The target was the TrpR like protein, YerC/YecD, from Candidatus Woesebacteria.

Target sequence: MPHVSKRKIEPKIQKYTLDSLTFLLKDLNNISDTEKFLTSVLSETETLMIAKRVVAAFLLRHNIDSVKIQDLLKLTPATVLRLKLWILTHKEGFDVIFDKLEKRRRNNTVKEILFNILDYAIKAGSGRVPDLFKKEFRKGQLR

Starting minibinder sequence: SEEERRNYEAAESMYDQAPERLAELRASGEMSDAQLQNLKRMYADKILAVLDGEAEPGLDMEAIEAQQ

Computed backbone of the complex, before any changes:
């Protein structure tokens, strides 16, 4: 569905519709049901674009430059800039999510997946160990 | 196209400058968090217009800041 109708939904119905999605997502508590939700409610393209937005936000948080994001996610420069602008205007929400994820005392599957993607992005441009990340620790600087 | 490339480069430059300009305004203490968030949205809207070839870069950023 590429275009949202200009006909406006009644505000209370819009709120209930959005709330129903939020509470449904809260109640999904296993991989199988979550995958069924995603494949039933979203197209493959919609799902991929949402996933790219999440991964791009995480990579940007860790200072991966736009060219690497373009190459990793197979996006044009203009599309990556549009994602950067979207993330800029929604940064608080992304920071809340990623701060909680990164502060968890134990690793979880999402944390492992995202940090594996990050590690791959750091390594993808060279045959070198991701020394830029470790050099910042060695210099006592965090970015 | 060449026009699209030029528009992209201008929009990217504006994006790269926005954090420093927002940091300057926050340091001045003249804007609330809500005002700064609205300014981010206005910057993003302007940068998108430049990317799409619908606006000229540069001077409009100062006008946007003045409207807060």
């Amino acid at each position: 569905m590429p275009h949202v109708s200009k006909r406006k939904i009644e505000p209370k119905i819009q709120k209930y519709t959005l709330d129903s999605l939020t509470f449904l997502l809260k109640d999904l508590n296993n991989i199988s049901d979550t995958e069924k939700f995603l494949t039933s409610v979203l197209s493959e393209t919609e799902t991929l674009m949402i996933a790219k937005r999440v991964v791009a936000a995480f990579l940007l948080r860790h200072n991966i430059d736009s060219v690497k994001i373009q190459d990793l996610l197979k996006l044009t420069p203009a599309t990556v800039l549009r994602l950067k602008l979207w993330i800029l205007t929604h940064k608080e929400g992304f920071d809340v999510i990623f701060d909680k994820l990164e502060k968890r005392r134990r690793n979880n599957t999402v944390k492992e997946i995202l940090f594996n993607i990050l590690d791959y992005a750091i390594k993808a441009g060279s045959g070198r160990v991701p020394d830029l990340f470790k050099k910042e620790f060695r210099k006592g600087q965090l970015r | 196209s060449e026009e699209e490339r030029r528009n992209y480069e201008a929009a990217e430059s504006m994006y790269d400058q926005a954090p420093e300009r927002l940091a300057e305004l926050r340091a001045s203490g003249e804007m609330s968090d809500a005002q700064l968030q609205n300014l981010k949205r206005m910057y993003a809207d302007k940068i998108l217009a430049v990317l799409d070839g619908e606006a000229e870069p540069g001077l409009d950023m100062e006008a946007i800041e003045a409207q807060q």

All structures and effects on binding described here were computed with a model, and none was measured.

## Trial 1: Y15L

Tyr15, in the binder's first helix, rested against target Leu81, Lys84 and Leu85. When it was replaced by leucine, predicted affinity fell sharply, and the starting design remained the incumbent. The model could not place the variant with confidence. Leucine is hydrophobic but lacks the reach and broad face of an aromatic ring, which may be needed to span these target side chains.

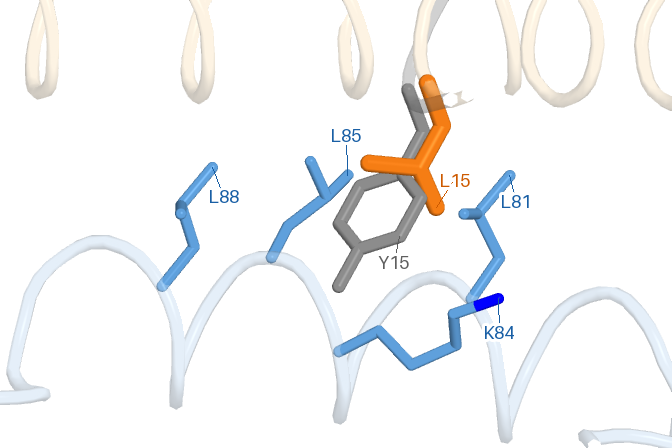
Y15L overlaid on the earlier pose, with the old side chain in gray, the new one in orange, and target Leu81, Lys84, Leu85 and Leu88 in blue. These views use one predicted model apiece and draw its polar contacts as dashes; some don't hold up in repeat predictions, and the text doesn't count them.

## Trial 2: Q37S

Gln37, in the binder's second helix, only grazed target Thr89. Shortening it to serine left predicted affinity essentially unchanged, and the substitution was not kept. Ser37 made no persistent contact with the target, suggesting that the original touch contributed little.

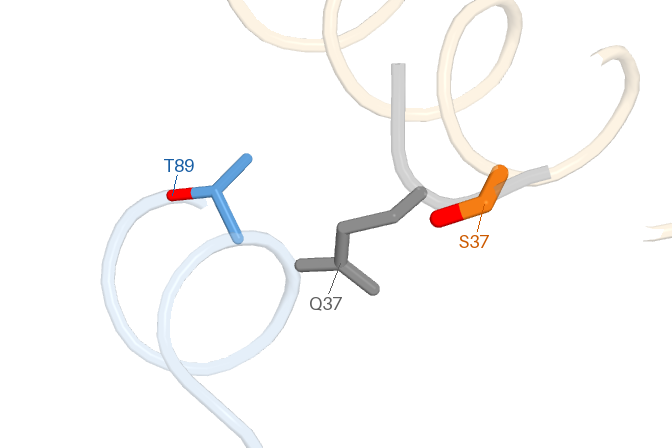
Q37S beside target Thr89.

## Trial 3: A44S

Serine replaced the binder's Ala44, a second-helix residue in marginal contact with target Leu85 and Thr89. The modelled interface improved, and this variant became the incumbent. Ser44 now sat against target Leu85. Its hydroxyl formed no evident hydrogen bond to the target, so the benefit may have come from a closer fit in a small space.

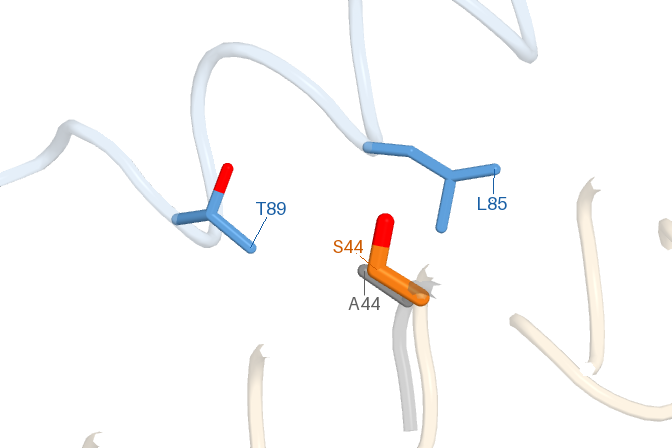
A44S with target Leu85 and Thr89.

## Trial 4: R41I, S44A and D52N

In the second helix, R41I replaced an arginine that brushed target Thr89, S44A removed the hydroxyl beside target Leu85, and D52N neutralized an aspartate that formed a salt bridge with target Arg82. The result was a much poorer predicted binder and was discarded.

Ile41 lay against target Thr89, Ala44 returned to marginal contact, and Asn52 hydrogen-bonded to target Arg82. Giving up both the charge pair and the favorable serine probably outweighed any new packing, although the individual costs were not separated.

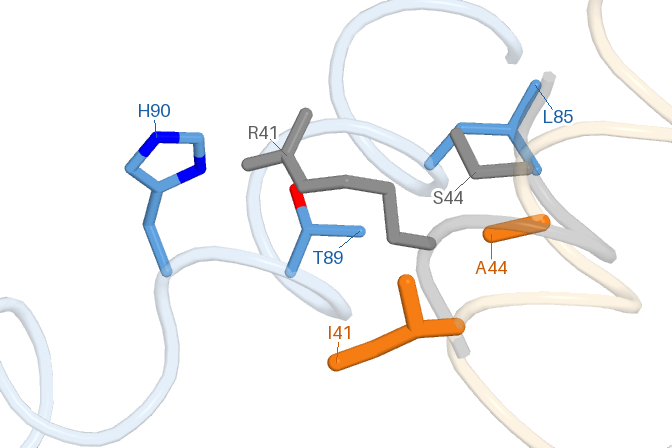
S44A and R41I with target Leu85, Thr89 and His90.

## Trial 5: Q37S, S44Q and L48Y

In the incumbent, Gln37 hydrogen-bonded to the backbone of target Thr89, while Ser44 and Leu48 both met target Leu85. With serine, glutamine and tyrosine in their respective places, the modelled interface deteriorated badly, and the incumbent stood.

Tyr48 packed against target Arg82 and Leu85 and hydrogen-bonded to the target backbone at Arg82 and Trp86. However, Ser37 lost contact, and Gln44 met target Thr89 instead of Leu85. Target Leu88 also exchanged binder Lys40 for Tyr15 as a partner. The larger side chains may have disturbed the fit more than the new hydrogen bonds could repay.

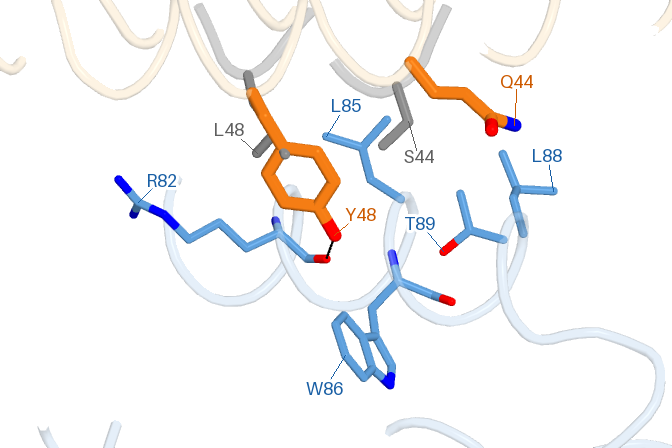
L48Y and S44Q with target Arg82, Leu85, Trp86, Leu88 and Thr89.

## Trial 6: Y8F and S44I

Y8F removed the hydroxyl from a first-helix ring lying on target Pro77, Ala78 and Leu81, and S44I enlarged the serine next to target Leu85. Predicted affinity fell, so neither was adopted.

Phe8 kept the same neighbors, and Ile44 reached target Leu85, Leu88 and Thr89. The binder shifted, however, losing its Gln37 hydrogen bond and the contact of its Lys40 with target Leu88. The branched isoleucine was a plausible cause of the displacement.

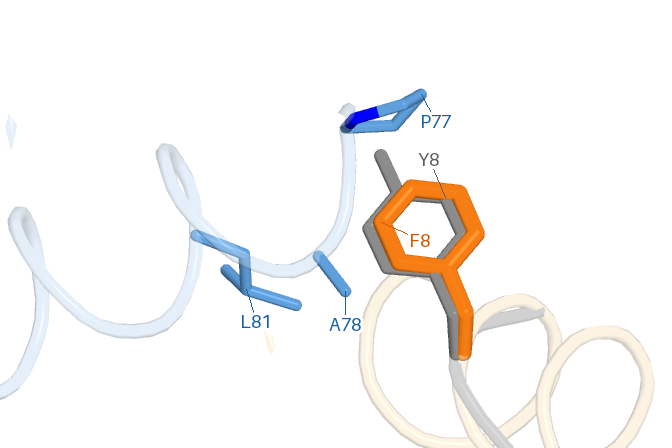
Y8F with target Pro77, Ala78 and Leu81, the old binder overlaid on the new pose.

## Trial 7: I47E

The binder's Ile47 projected from the second helix onto target Leu85. Glutamate here made the design far less likely to bind, by the model, and isoleucine was retained. No reliable arrangement of the complex emerged. A carboxylate pressed against leucine would shed water without gaining a polar partner, a likely explanation for the penalty.

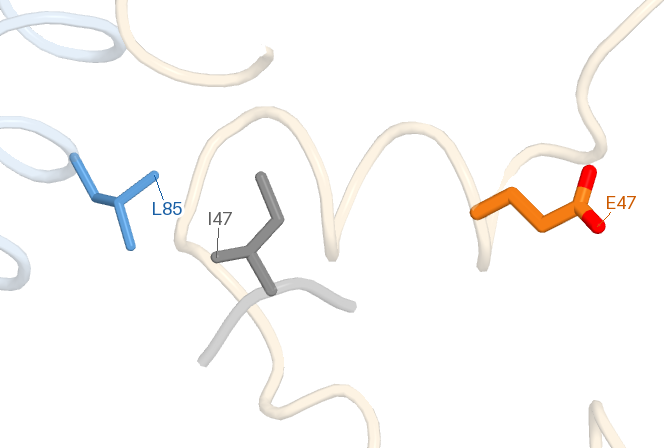
I47E overlaid on the earlier pose, beside target Leu85.

## Trial 8: Y15G and R41E

Y15G deleted the ring covering target Leu81, Lys84 and Leu85, while R41E reversed a charge at the edge of target Thr89. Predicted affinity dropped steeply, and the pair was rejected. The binder's position became uncertain. Glycine offers no side chain for packing and tends to destabilize helices, so the result agreed with the earlier sensitivity of Tyr15, though R41E may have contributed.

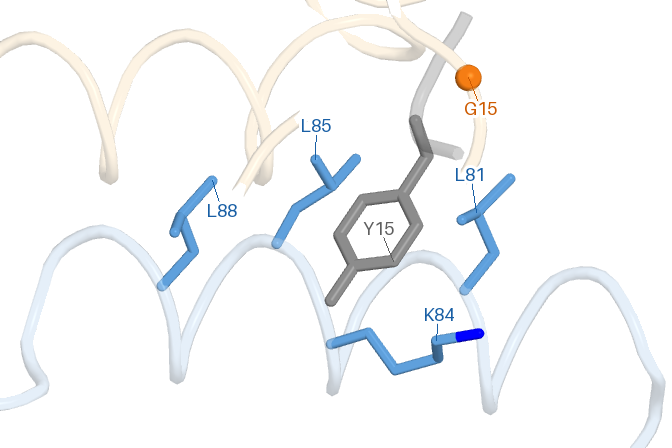
Y15G overlaid on the earlier pose, with target Leu81, Lys84, Leu85 and Leu88.

## Trial 9: Y8F, E12D and E30K

Y8F again altered the ring on target Pro77, Ala78 and Leu81. It was joined by E12D, at a first-helix glutamate that skimmed target Leu81, and E30K, at a loop position with no lasting target contact. Together they gave a better predicted binder, which became the incumbent.

Phe8 preserved the ring's contacts, Asp12 formed a salt bridge with target Lys84, and Lys30 stayed off the interface. The new charge pair is an attractive explanation, but no substitution was isolated. The acceptance of Phe8 here also pointed toward Ile44 as the liability in trial 6.

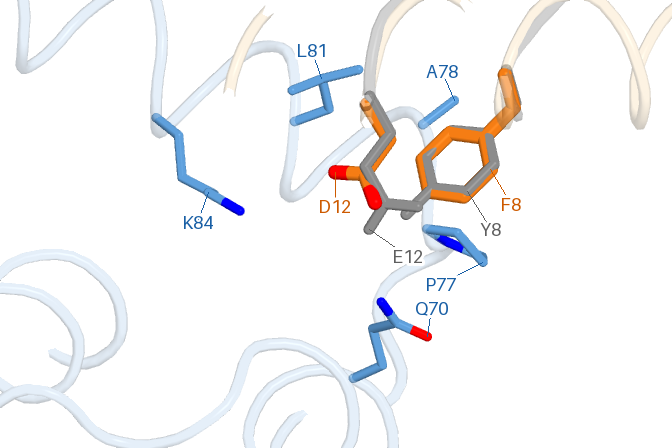
Y8F and E12D with target Gln70, Pro77, Ala78, Leu81 and Lys84.

## Trial 10: D12E, Q37E and L48M

D12E lengthened the partner of target Lys84, Q37E put a charge in place of the amide bonded to the backbone of target Thr89, and L48M changed a leucine on target Leu85. The modelled interface deteriorated, leaving the incumbent in place.

Met48 touched target Arg82 as well as Leu85, but Glu12 lost the salt bridge, Glu37 disengaged, and binder Ser44 no longer packed against target Leu85. Any of these losses could have mattered. At position 12, keeping the charge was evidently not enough to keep the pairing.

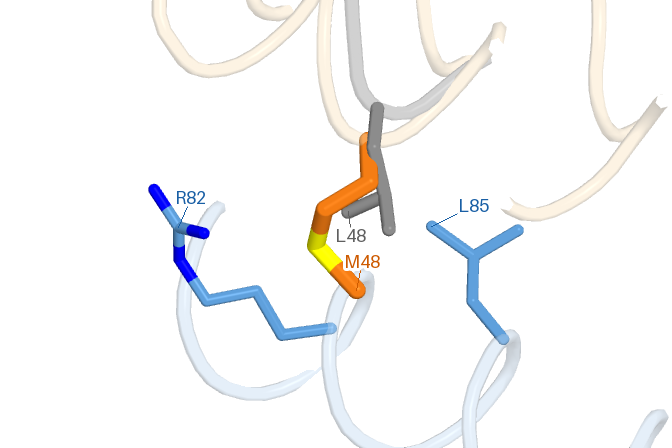
L48M with target Arg82 and Leu85.

## Trial 11: Q37Y and I47E

Tyrosine replaced the binder's Gln37, bonded to the backbone of target Thr89, and glutamate replaced its Ile47, against target Leu85. By the model, this variant was much less likely to bind, and it was set aside. Its contacts could not be assigned reliably. I47E had done similar damage alone and probably sufficed here.

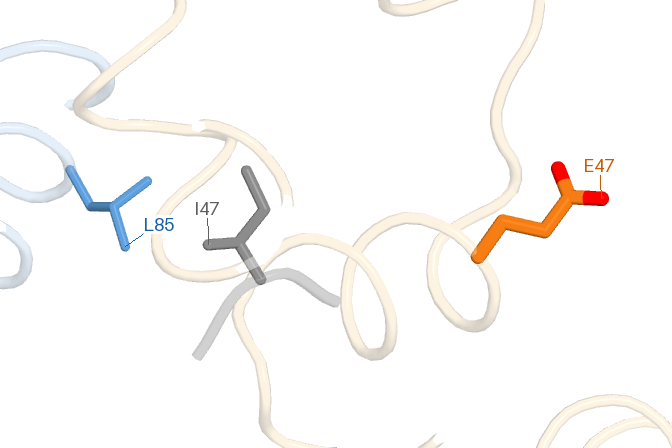
I47E and target Leu85, with the variant overlaid on the earlier pose.

## Trial 12: F8Y, L22Y and S44F

F8Y restored the hydroxyl to the ring on target Pro77, Ala78 and Leu81. L22Y enlarged a first-helix leucine on target Leu88, and S44F enlarged the serine on target Leu85. A large fall in predicted affinity followed, and none was kept.

Tyr8 held its contacts, but the binder moved and lost its Gln37 hydrogen bond. Tyr22 now met target Phe137, while Phe44 left target Leu85 for Leu88, Thr89 and Phe133. The added rings may have been too bulky for the original arrangement.

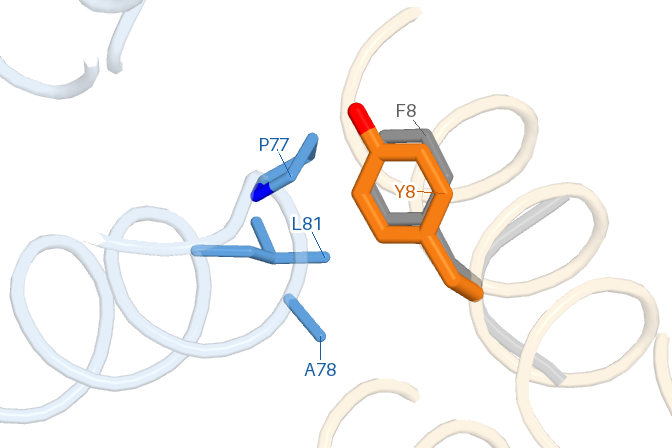
F8Y with target Pro77, Ala78 and Leu81, the old binder overlaid on the new pose.

## Trial 13: L51D

Leu51, in the binder's second helix, lay against target Leu81 and Arg82. Its replacement by aspartate produced a far poorer predicted binder, and the incumbent stood. The model found no convincing placement. Although an acid might have paired with the target arginine, this position apparently needed nonpolar surface against the leucine and the arginine's aliphatic stem.

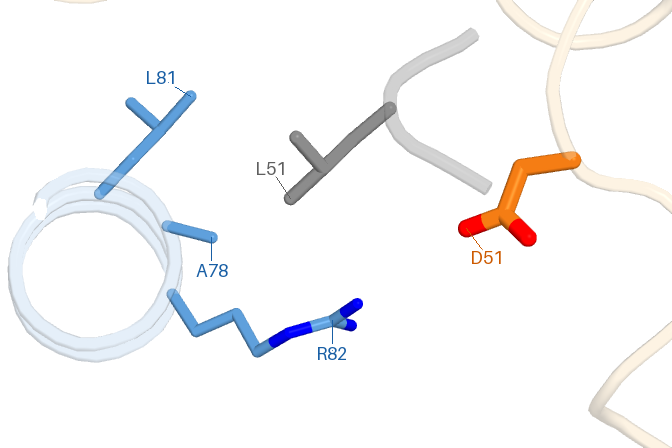
L51D overlaid on the earlier pose, with target Ala78, Leu81 and Arg82.

## Trial 14: P19M and M31F

Neither Pro19 in the binder's first helix nor Met31 in its loop touched the target consistently. With methionine and phenylalanine in their respective places, predicted affinity rose, and both were carried into a new incumbent.

Met19 reached target Leu88, whereas Phe31 remained out of contact. Extending the hydrophobic interface was a plausible benefit, as was removing a proline from a helix. An indirect effect of the loop substitution could not be excluded.

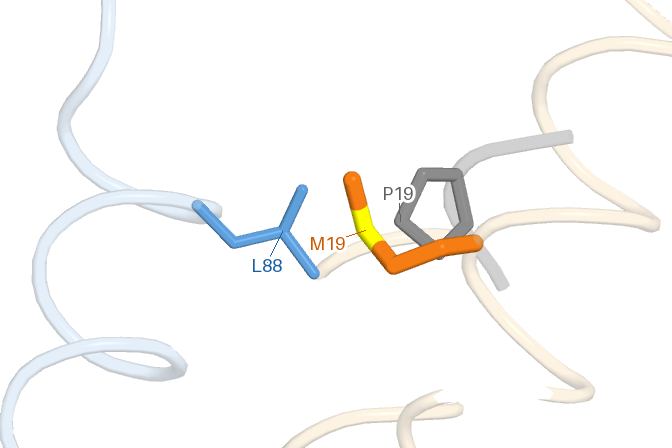
P19M beside target Leu88.

## Trial 15: I47F and L51K

I47F introduced a ring where isoleucine met target Leu85, and L51K introduced a positive charge where leucine met target Leu81 and Arg82. The modelled interface deteriorated severely, and both were dropped. No dependable pose remained to inspect. Lysine may have been repelled by target Arg82, and phenylalanine may have fitted poorly despite being hydrophobic.

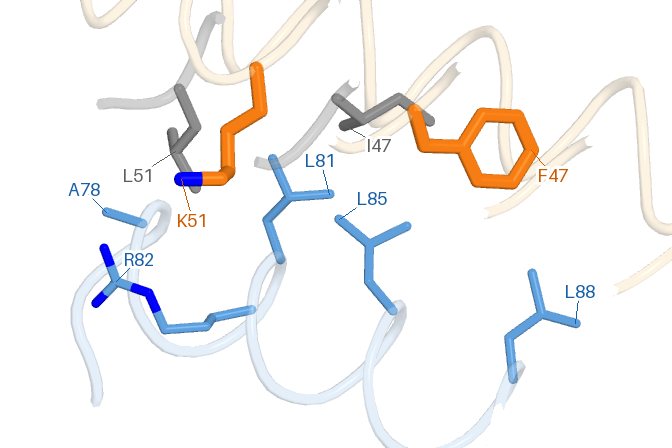
L51K and I47F with target Ala78, Leu81, Arg82, Leu85 and Leu88.

## Trial 16: Q37N and R41I

Q37N shortened the amide side chain bonded to the backbone of target Thr89, and R41I replaced the arginine grazing that same residue. The variant was about as likely to bind, by the model, as the incumbent, which was retained.

Asn37 lost contact, while Ile41 settled against target Thr89. Either the effects cancelled or both were small. This made R41I a less likely cause of the decline in trial 4.

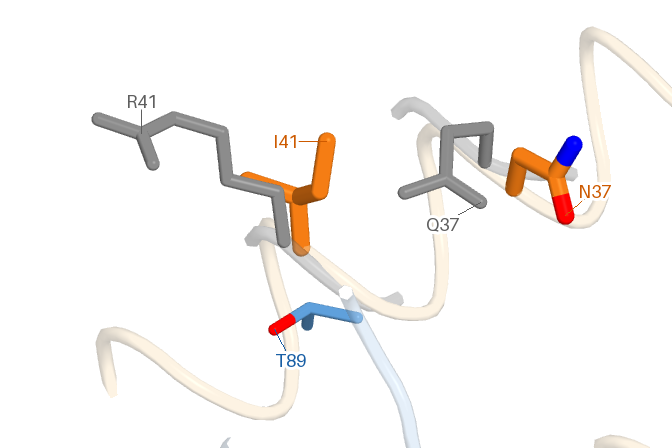
R41I and Q37N around target Thr89.

## Trial 17: F8M and I47E

Methionine replaced the binder's Phe8, on target Pro77, Ala78 and Leu81, and glutamate replaced its Ile47, on target Leu85. Predicted affinity fell heavily, and the incumbent was unchanged. Like the earlier variants carrying Glu47, this one could not be positioned confidently, so it revealed little about methionine at position 8.

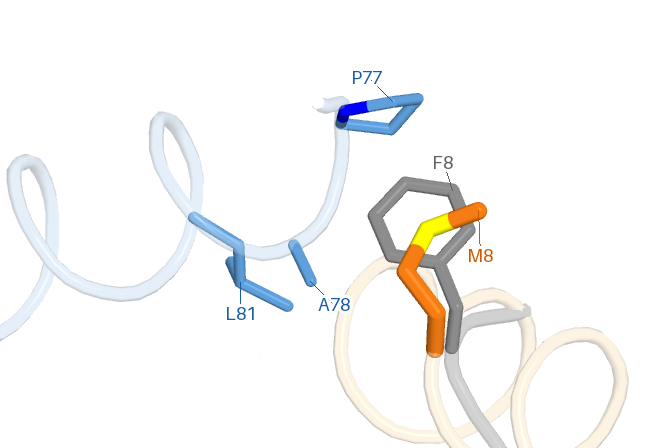
F8M with target Pro77, Ala78 and Leu81.

## Trial 18: Y15E, K40L and I47Y

Y15E placed an acid where tyrosine covered target Leu81, Lys84 and Leu85. In the second helix, K40L replaced a lysine lying along target Leu88, and I47Y replaced the isoleucine on target Leu85. This much poorer predicted binder was not adopted.

Its binding geometry was unresolved. Changing both Tyr15 and Ile47 probably disrupted the binder's packing around target Leu85, obscuring any effect of Leu40.

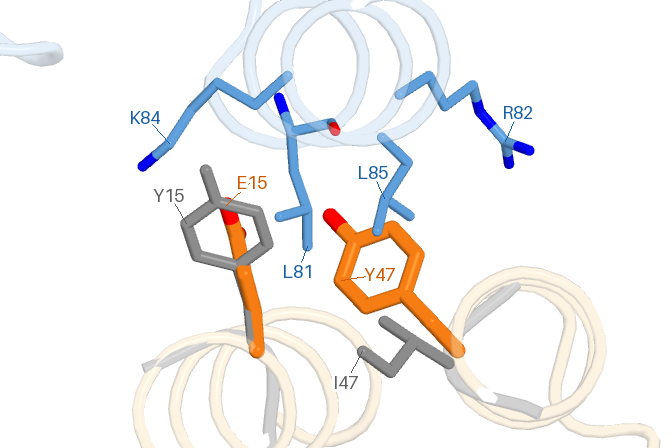
Y15E and I47Y overlaid on the earlier pose, with target Leu81, Arg82, Lys84 and Leu85.

## Trial 19: Q37T, S44F and L48D

Q37T changed the glutamine bonded to the backbone of target Thr89, while S44F and L48D changed neighbors of target Leu85. The modelled interface deteriorated greatly, and the incumbent held.

Thr37 lost contact, Phe44 spread across target Leu85, Leu88 and Thr89, and Asp48 formed a salt bridge with target Arg82. Target Leu88 lost packing from binder Leu22 and Lys40, gaining contact with Tyr15 and a backbone hydrogen bond from Lys40. The new polar interactions apparently could not offset the lost and rearranged packing.

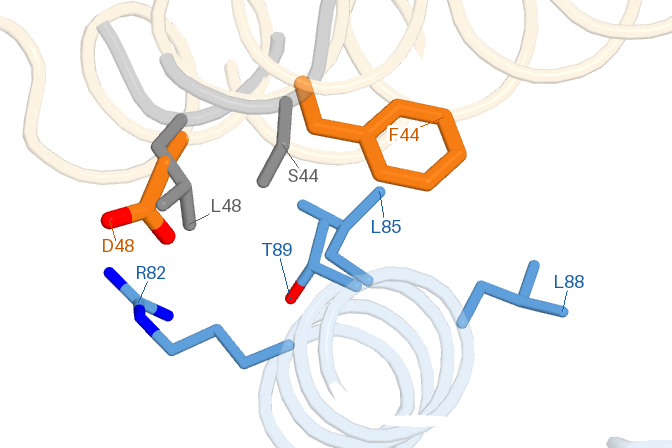
S44F and L48D with target Arg82, Leu85, Leu88 and Thr89.

## The resulting design

The best design came from trial 14 and carried Y8F, E12D, P19M, E30K, M31F and A44S. It was a far better predicted binder than the start, with a confidently modelled interface.

Final sequence: SEEERRNFEAADSMYDQAMERLAELRASGKFSDAQLQNLKRMYSDKILAVLDGEAEPGLDMEAIEAQQ

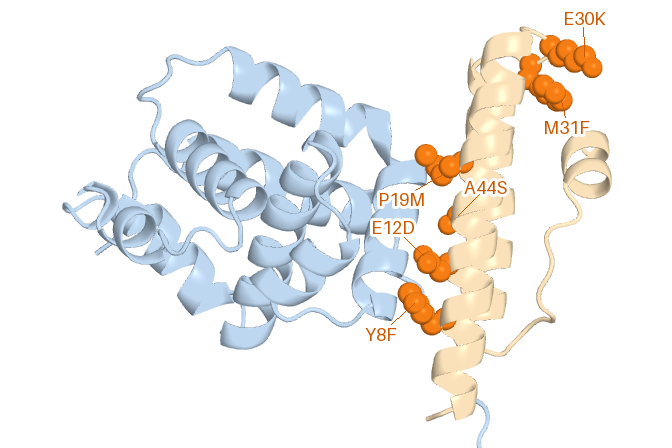
The final complex, with the target in pale blue, the binder in pale orange, and side chains that differ from the start as orange spheres.

The predictions favored a largely nonpolar binder face along the target's helical surface from Pro77 to Thr89. Binder Tyr15, Ile47 and Leu51 had the clearest support from single substitutions, suggesting a broad ring and aliphatic side chains around target Leu81 and Leu85. Binder Leu48 joined this cluster, an aromatic ring at position 8 covered target Pro77, Ala78 and Leu81, and binder Met19, Leu22 and Lys40 gathered around target Leu88. At position 44, serine was favored over alanine, and larger residues appeared only in unfavorable combinations.

Among polar contacts, the predictions supported keeping binder Asp52 opposite target Arg82, although it was never changed alone. Binder Asp12 arrived in a favorable combination, but its bridge to target Lys84 was not among the final design's main contacts. Binder positions 37 and 41 seemed more tolerant.

The predictions disfavored losing the ring at binder position 15, placing charge at 47 or 51, and combinations that added bulk at 44 or 47. New hydrogen bonds or salt bridges did not rescue variants that disturbed the central packing.